The target is large ribosomal subunit protein uL24 from Chromohalobacter salexigens.

Target sequence: MRKIKRDDEVIVIAGKDKGKRGTIKRVLQDGCYVVSGVNMIKRHTKPNPMQGKQGGIVEREAPIHASNVAIFNQETGKADRVGFQIQEDGTKVRIYKSTQKQIDA

Starting nanobody, numbered sequentially along the chain: EVQLVESGGGLVQPGGSLRLSCTASGMISRIFGMGWYRQAPGNQRELAATIFSDGDTEYADSVKGRFTISRDKNTVYLQMNSLKPEDTAVYYCHLERIVGRNGVAEYWGQGTQVTVSS

All structures and changes in binding described here came from computation, not measurement.

## Trial 1: CDR3 positions 101 and 104

The first trial made R101H+V104F in the binder. Arg101 had lain against target His65 and hydrogen-bonded to its backbone and to Ser67, while Val104 touched target Ala62. The pair was predicted to weaken binding greatly. No reliable pose emerged, and either new ring could have been responsible.

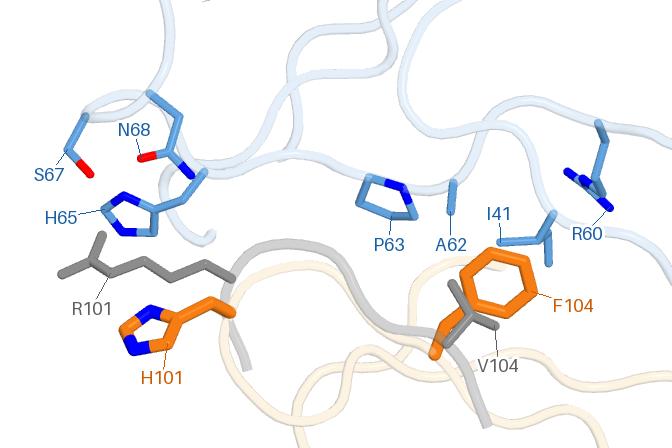
R101H+V104F near target Ala62, His65 and Ser67, with old side chains gray, new ones orange and target residues blue. Here and below, any dashes link polar atoms that lie close in one sampled model; only those that persist from model to model count as bonds in the text.

## Trial 2: CDR1 position 32 and CDR3 position 98

F32I+I98Y changed two hydrophobic binder residues. Phe32 had covered target Leu28, Val34 and Pro63, and Ile98 had met target Cys32 and Pro63. This was predicted to be very harmful, and the placement became uncertain. Shrinking one side chain while enlarging the other may have spoiled their shared fit around the proline.

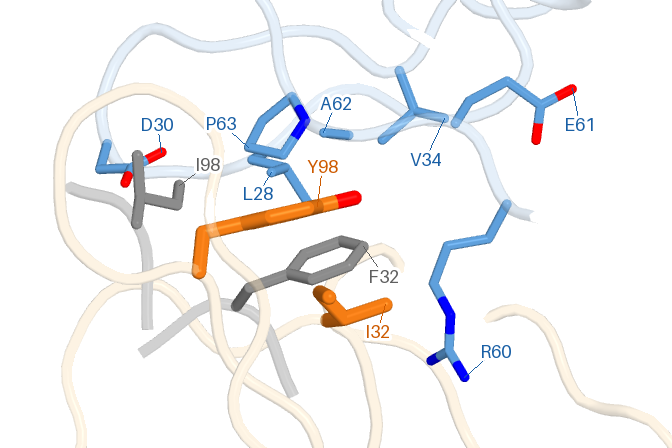
F32I+I98Y with target Leu28, Val34 and Pro63.

## Trial 3: CDR2 position 54 and CDR3 position 102

Before D54L+N102I, binder Asp54 rested on target Leu28, and Asn102 made a backbone hydrogen bond with target Asn39. The substitutions were predicted to be harmless but no real help, and were not kept. Leu54 touched target Val27, Leu28 and Gln29; Ile102 retained the bond and packed on target Lys16, Asn39 and Ile64. Gains elsewhere included a salt bridge from binder Glu58 to target Arg26. However, binder Arg30 lost its bridge to target Asp30 and binder Val104 left target Ala62, perhaps cancelling the benefit.

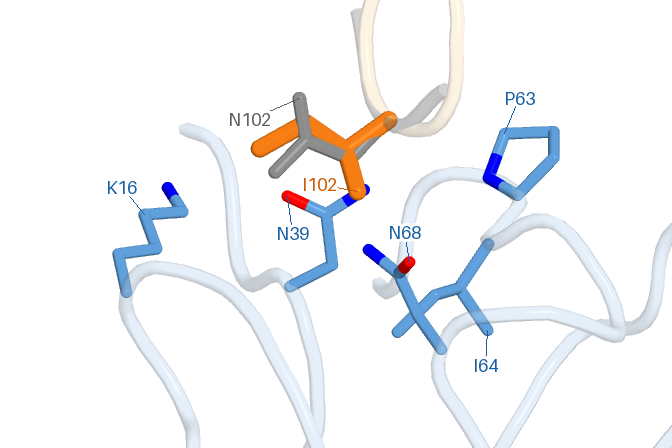
N102I beside target Lys16, Asn39 and Ile64.

## Trial 4: CDR1 position 32 and CDR3 position 102

F32I+N102D replaced the binder's ring on target Leu28, Val34 and Pro63, along with the asparagine bonded to target Asn39. Predicted binding weakened sharply, with no dependable pose. The recurrence of F32I cast suspicion on it, although the new charge could also have mattered.

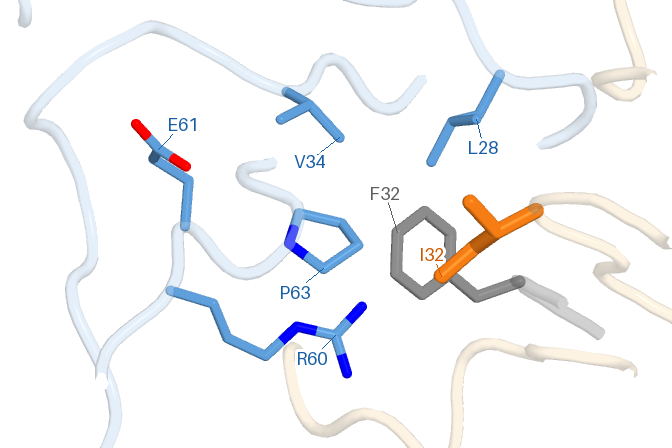
F32I facing target Leu28, Val34 and Pro63.

## Trial 5: CDR2 position 52

Binder Phe52 packed against target Arg26, and F52E offered that arginine an opposite charge. The substitution was predicted to weaken binding, and the complex could not be modelled with confidence. An aromatic face can support both an arginine's aliphatic stem and its flat charged end, which a carboxylate probably could not replace.

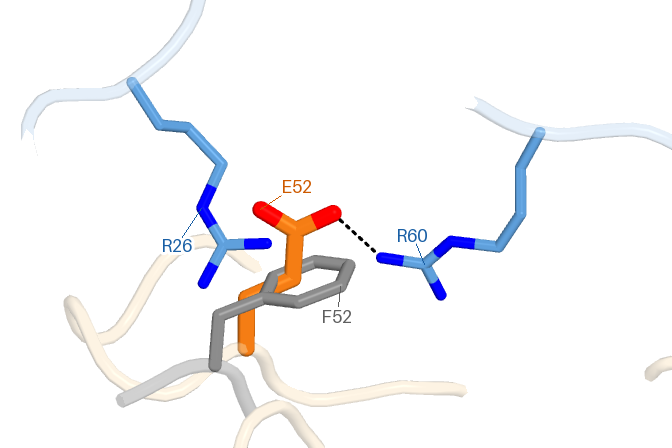
F52E near target Arg26 and Arg60.

## Trial 6: CDR2 position 53 and CDR3 position 96

S53K+E96W altered binder Ser53, which only grazed target Leu28 and Gln29, and Glu96, which formed salt bridges with target Arg43 and Arg60. Together they were predicted to be highly harmful. No trustworthy pose remained; added bulk or a more positive charge near this arginine-rich surface might have been the cause.

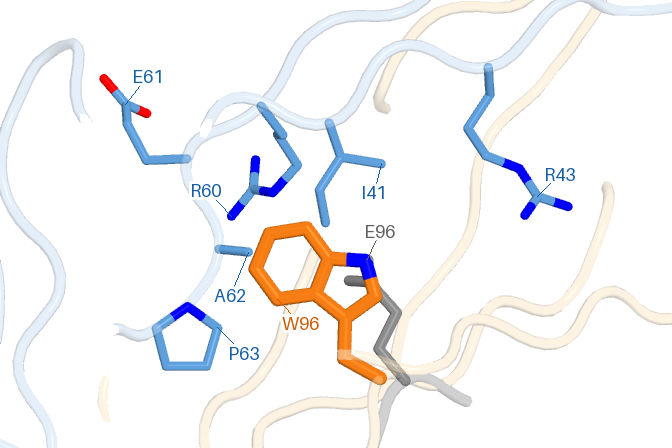
E96W among target Ile41, Arg43 and Arg60.

## Trial 7: CDR2 positions 52 and 54

F52I+D54P removed the binder's ring from target Arg26 and its aspartate from target Leu28. The prediction was for much weaker binding, without a settled placement. Loss of the ring was a plausible reason, but proline could also have distorted the loop.

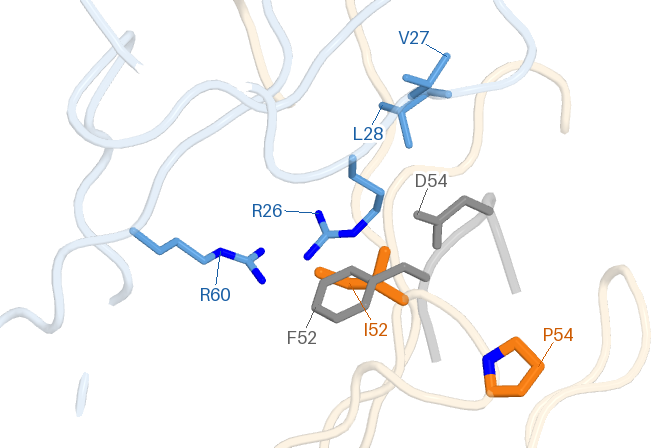
F52I+D54P alongside target Arg26, Val27 and Leu28.

## Trial 8: CDR3 positions 101 and 102

R101L+N102T changed the binder residues that hydrogen-bonded to target His65 and Ser67 (Arg101) and Asn39 (Asn102). The pair was predicted to strengthen binding and became the current lead. Leu101 gave up the arginine's extra hydrogen bonds but kept the backbone bond and packing with His65. Thr102 retained the Asn39 bond and packed on that residue and target Ile64, while binder Asp54 gained a salt bridge to target Arg26. Nonpolar packing around preserved backbone bonds may have helped, though neither substitution could be credited alone.

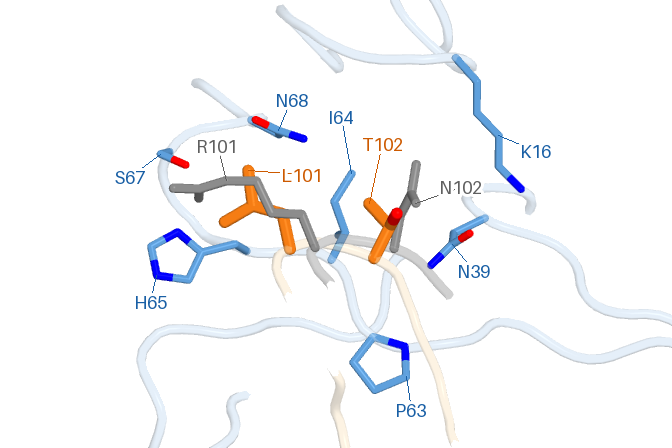
R101L+N102T with target Asn39, Ile64, His65 and Ser67.

## Trial 9: CDR1 position 30

In the current lead, binder Arg30 packed on target Asp30 and formed a salt bridge with it. R30Y was predicted to be harmful and gave no convincing pose. Tyrosine could not supply the charge pairing, but that bridge had disappeared in trial 3 without a net penalty, so the ring's shape may also have mattered.

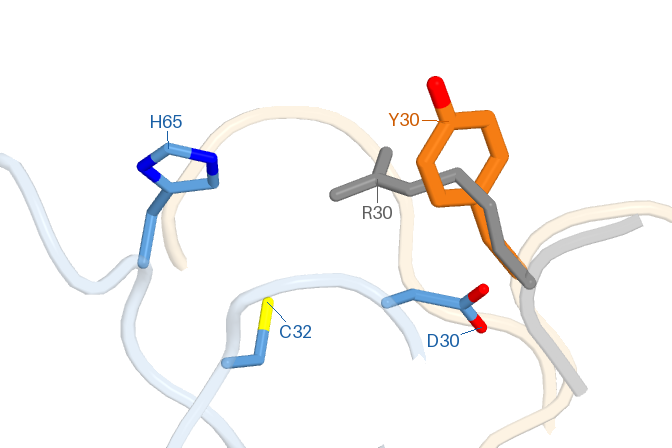
R30Y next to target Asp30 and Cys32.

## Trial 10: CDR3 position 101

L101I exchanged the binder leucine that packed and shared a backbone bond with target His65 for its isomer. Binding was predicted to weaken. Ile101 kept both interactions, so the contacts did not explain the result; branching closer to the backbone may have suited the loop less well.

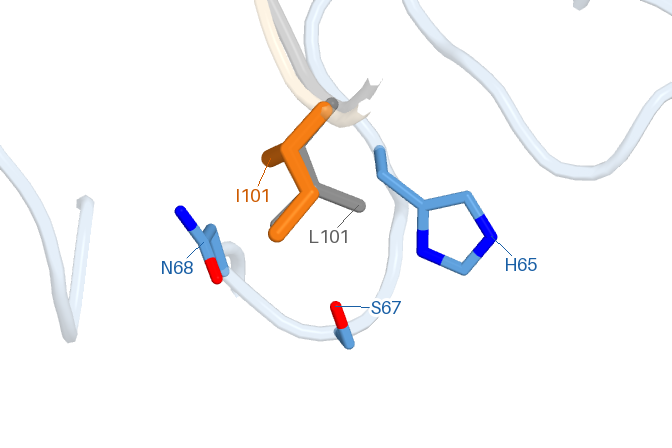
L101I beside target His65, Ser67 and Asn68.

## Trial 11: CDR1 position 33

G33L added a side chain where binder Gly33 had made no consistent target contact. It was predicted to be helpful and was carried into the current lead. Leu33 only brushed target Arg60, too little to explain the gain clearly. It may have filled spare space or steadied the backbone.

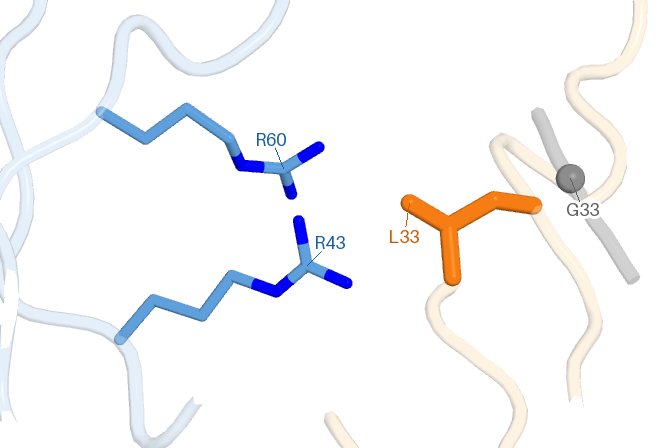
G33L near target Arg43 and Arg60.

## Trial 12: CDR2 position 53

S53L enlarged the binder serine that lightly touched target Leu28 and Gln29. This was predicted to weaken binding severely. Leu53 did pack on Leu28, but binder Val104 lost target Ala62. These small changes hardly accounted for the penalty, although both this and the earlier lysine variant were consistent with limited room here.

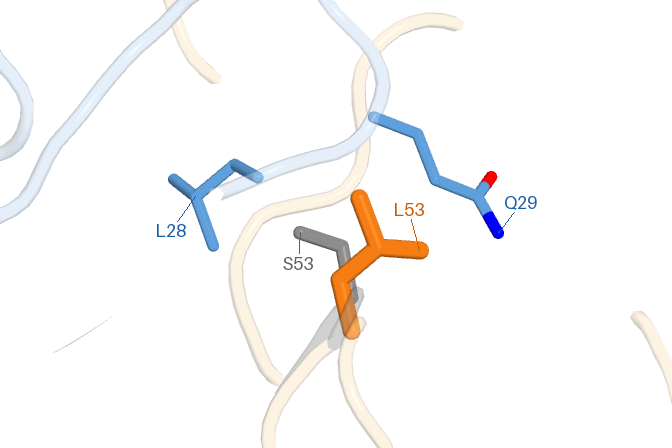
S53L with target Leu28 and Gln29.

## Trial 13: CDR1 position 32 and CDR3 position 98

F32M+I98Y revisited binder Phe32, on target Leu28, Val34 and Pro63, and Ile98, on target Cys32 and Pro63. The combination was predicted to be very harmful, leaving the pose unresolved. Flexible methionine fared no better than isoleucine had alongside Tyr98, suggesting that the lost phenylalanine, the added tyrosine or both were at fault.

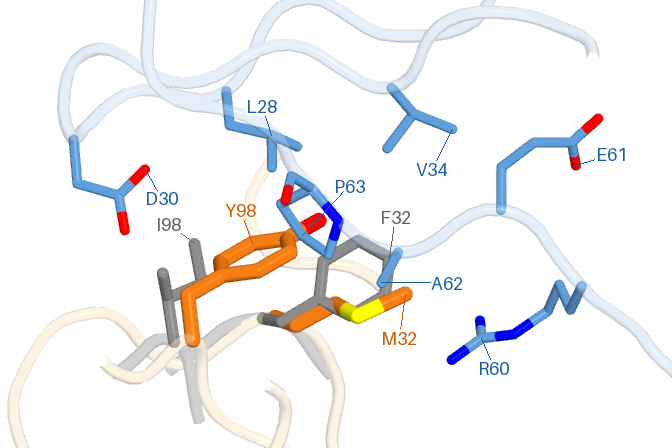
F32M+I98Y laid onto the earlier design's pose, near target Leu28, Val34 and Pro63.

## Trial 14: CDR3 positions 96 and 105

E96Y+A105D replaced binder Glu96, salt-bridged to target Arg43 and Arg60, and Ala105, which had no lasting target contact. Predicted binding strengthened, and both substitutions joined the current lead. Tyr96 packed on target Ile41, while Asp105 made no steady contact. Binder Glu58 now bridged to Arg60, binder Leu33 packed on that arginine, and binder Asp56 packed on target Arg26, although Val104 left target Ala62. The binder seemed to gain hydrophobic packing while still satisfying Arg60, with Asp105 preserving its net charge.

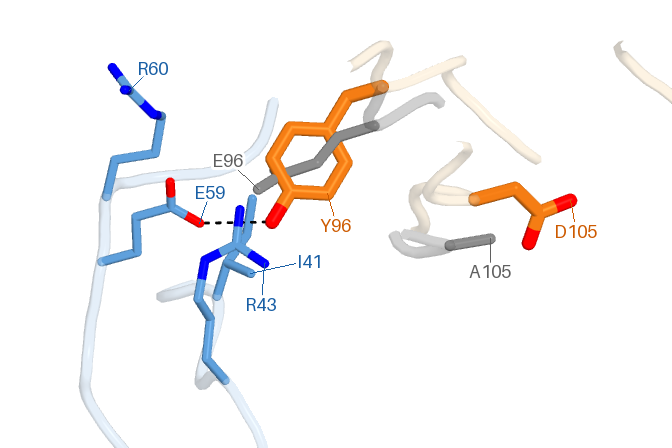
E96Y+A105D with target Ile41, Arg43 and Arg60.

## Trial 15: CDR2 position 52 and CDR3 position 102

F52S+T102I changed binder Phe52, against target Arg26, and Thr102, which bonded to target Asn39 and touched Ile64. A large weakening of binding was predicted, and no credible pose was found. Ile102 had been tolerated in trial 3, whereas every variant lacking Phe52 had suffered, making F52S the likelier cause.

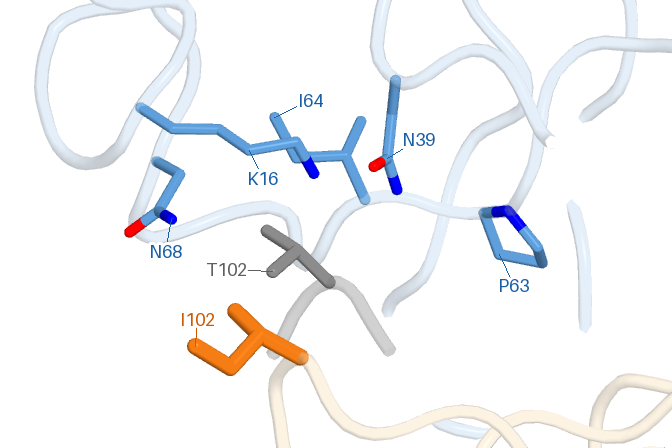
T102I laid onto the earlier design's pose, by target Lys16, Asn39 and Ile64.

## Trial 16: CDR3 positions 96 and 101

Y96H+L101V put smaller side chains in place of binder Tyr96, on target Ile41, and Leu101, on target His65. The pair was predicted to be strongly harmful, and its placement was unreliable. Both sites may have lost packing, and valine shared the early branching of the isoleucine in trial 10.

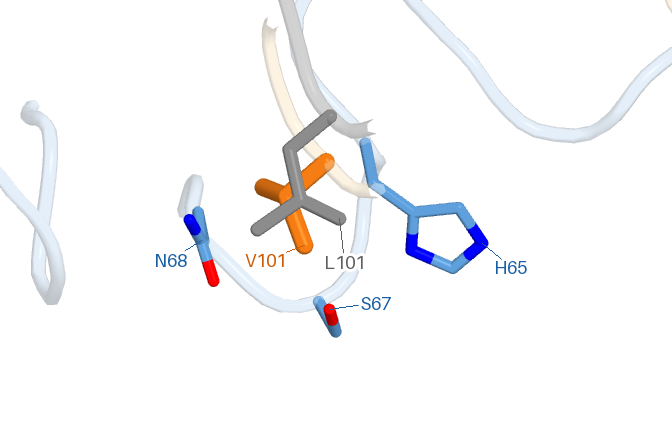
L101V near target His65, Ser67 and Asn68.

## Trial 17: CDR3 positions 96 and 102

Y96E+T102S restored the binder's glutamate where Tyr96 had touched target Ile41, and removed a methyl group from Thr102, which contacted target Asn39 and Ile64. This was predicted to weaken binding. In a shifted pose, Glu96 regained its bridges to target Arg43 and Arg60, and Ser102 kept the Asn39 bond but lost Ile64. Binder Leu33 and Glu58 let go of Arg60, and binder Val104 lost its contact with Ile41. The recovered salt bridges apparently did not make up for these losses.

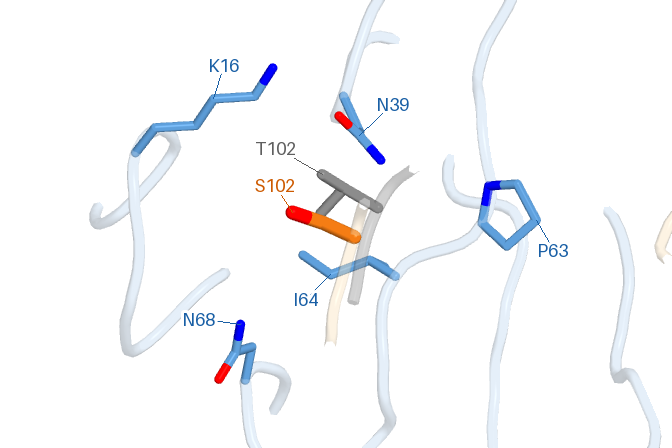
T102S beside target Asn39 and Ile64.

## Trial 18: CDR1 position 32

F32I alone replaced the binder ring spanning target Leu28, Val34 and Pro63. It was predicted to be very harmful. The pose moved, and Ile32 touched target Asp30, Cys32 and Pro63 instead. Binder Leu33 lost target Arg60, and binder Asp54 and Asp56 lost contacts with target Arg26, while framework Gln44 and Arg45 met target Ile57. The broad ring probably held the binder in register, and its loss could have sufficed to explain trials 2 and 4.

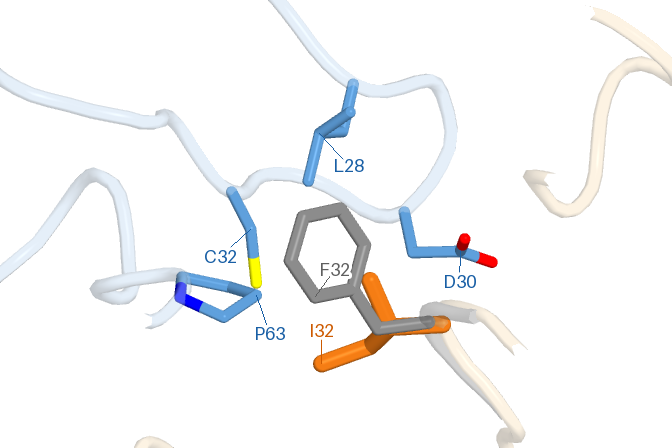
F32I with the old binder laid onto the new pose, near target Leu28, Asp30, Cys32 and Pro63.

## What the target wants from a binder

The best design came from trial 14 and carried G33L+E96Y+R101L+N102T+A105D. It was predicted to bind far more strongly than the starting nanobody, with moderate confidence in the modelled interface.

Final sequence: EVQLVESGGGLVQPGGSLRLSCTASGMISRIFLMGWYRQAPGNQRELAATIFSDGDTEYADSVKGRFTISRDKNTVYLQMNSLKPEDTAVYYCHLYRIVGLTGVDEYWGQGTQVTVSS

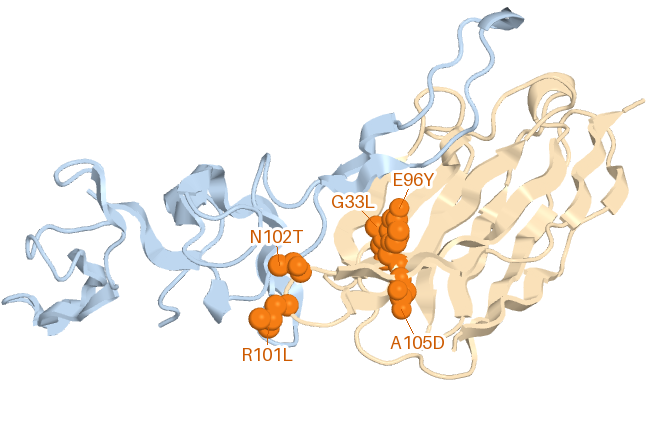
The whole final complex, with the target pale blue, the binder pale orange and side chains that differ from the start as orange spheres.

The predictions favored aromatic rings at two binder positions: Phe32 over target Leu28, Val34 and Pro63, and Phe52 against target Arg26. Hydrophobic Ile98 adjoined the first, on target Cys32 and Pro63. Acidic binder residues met the target's arginines, with Asp54, Asp56 and Glu58 pairing with Arg26, Glu58 also with Arg60, and Glu106 with Arg43. Binder Tyr37 and His94 added hydrogen bonds to Arg43.

Around these, the predictions favored well-fitted packing: binder Leu33 on target Arg60, Tyr96 and Val104 on target Ile41, Leu101 on target His65, and Thr102 on target Ile64. Leu101 and Thr102 also preserved backbone hydrogen bonds with target His65 and Asn39. The support for Tyr96, Thr102 and Asp105 came only from paired substitutions.

The predictions argued against removing either phenylalanine, enlarging binder Ser53, replacing Arg30 with tyrosine, or putting a beta-branched residue at 101. Tyrosine at 98 was suspect but never tested alone. Overall, they favored side chains of the right shape over simply adding hydrophobic bulk or salt bridges.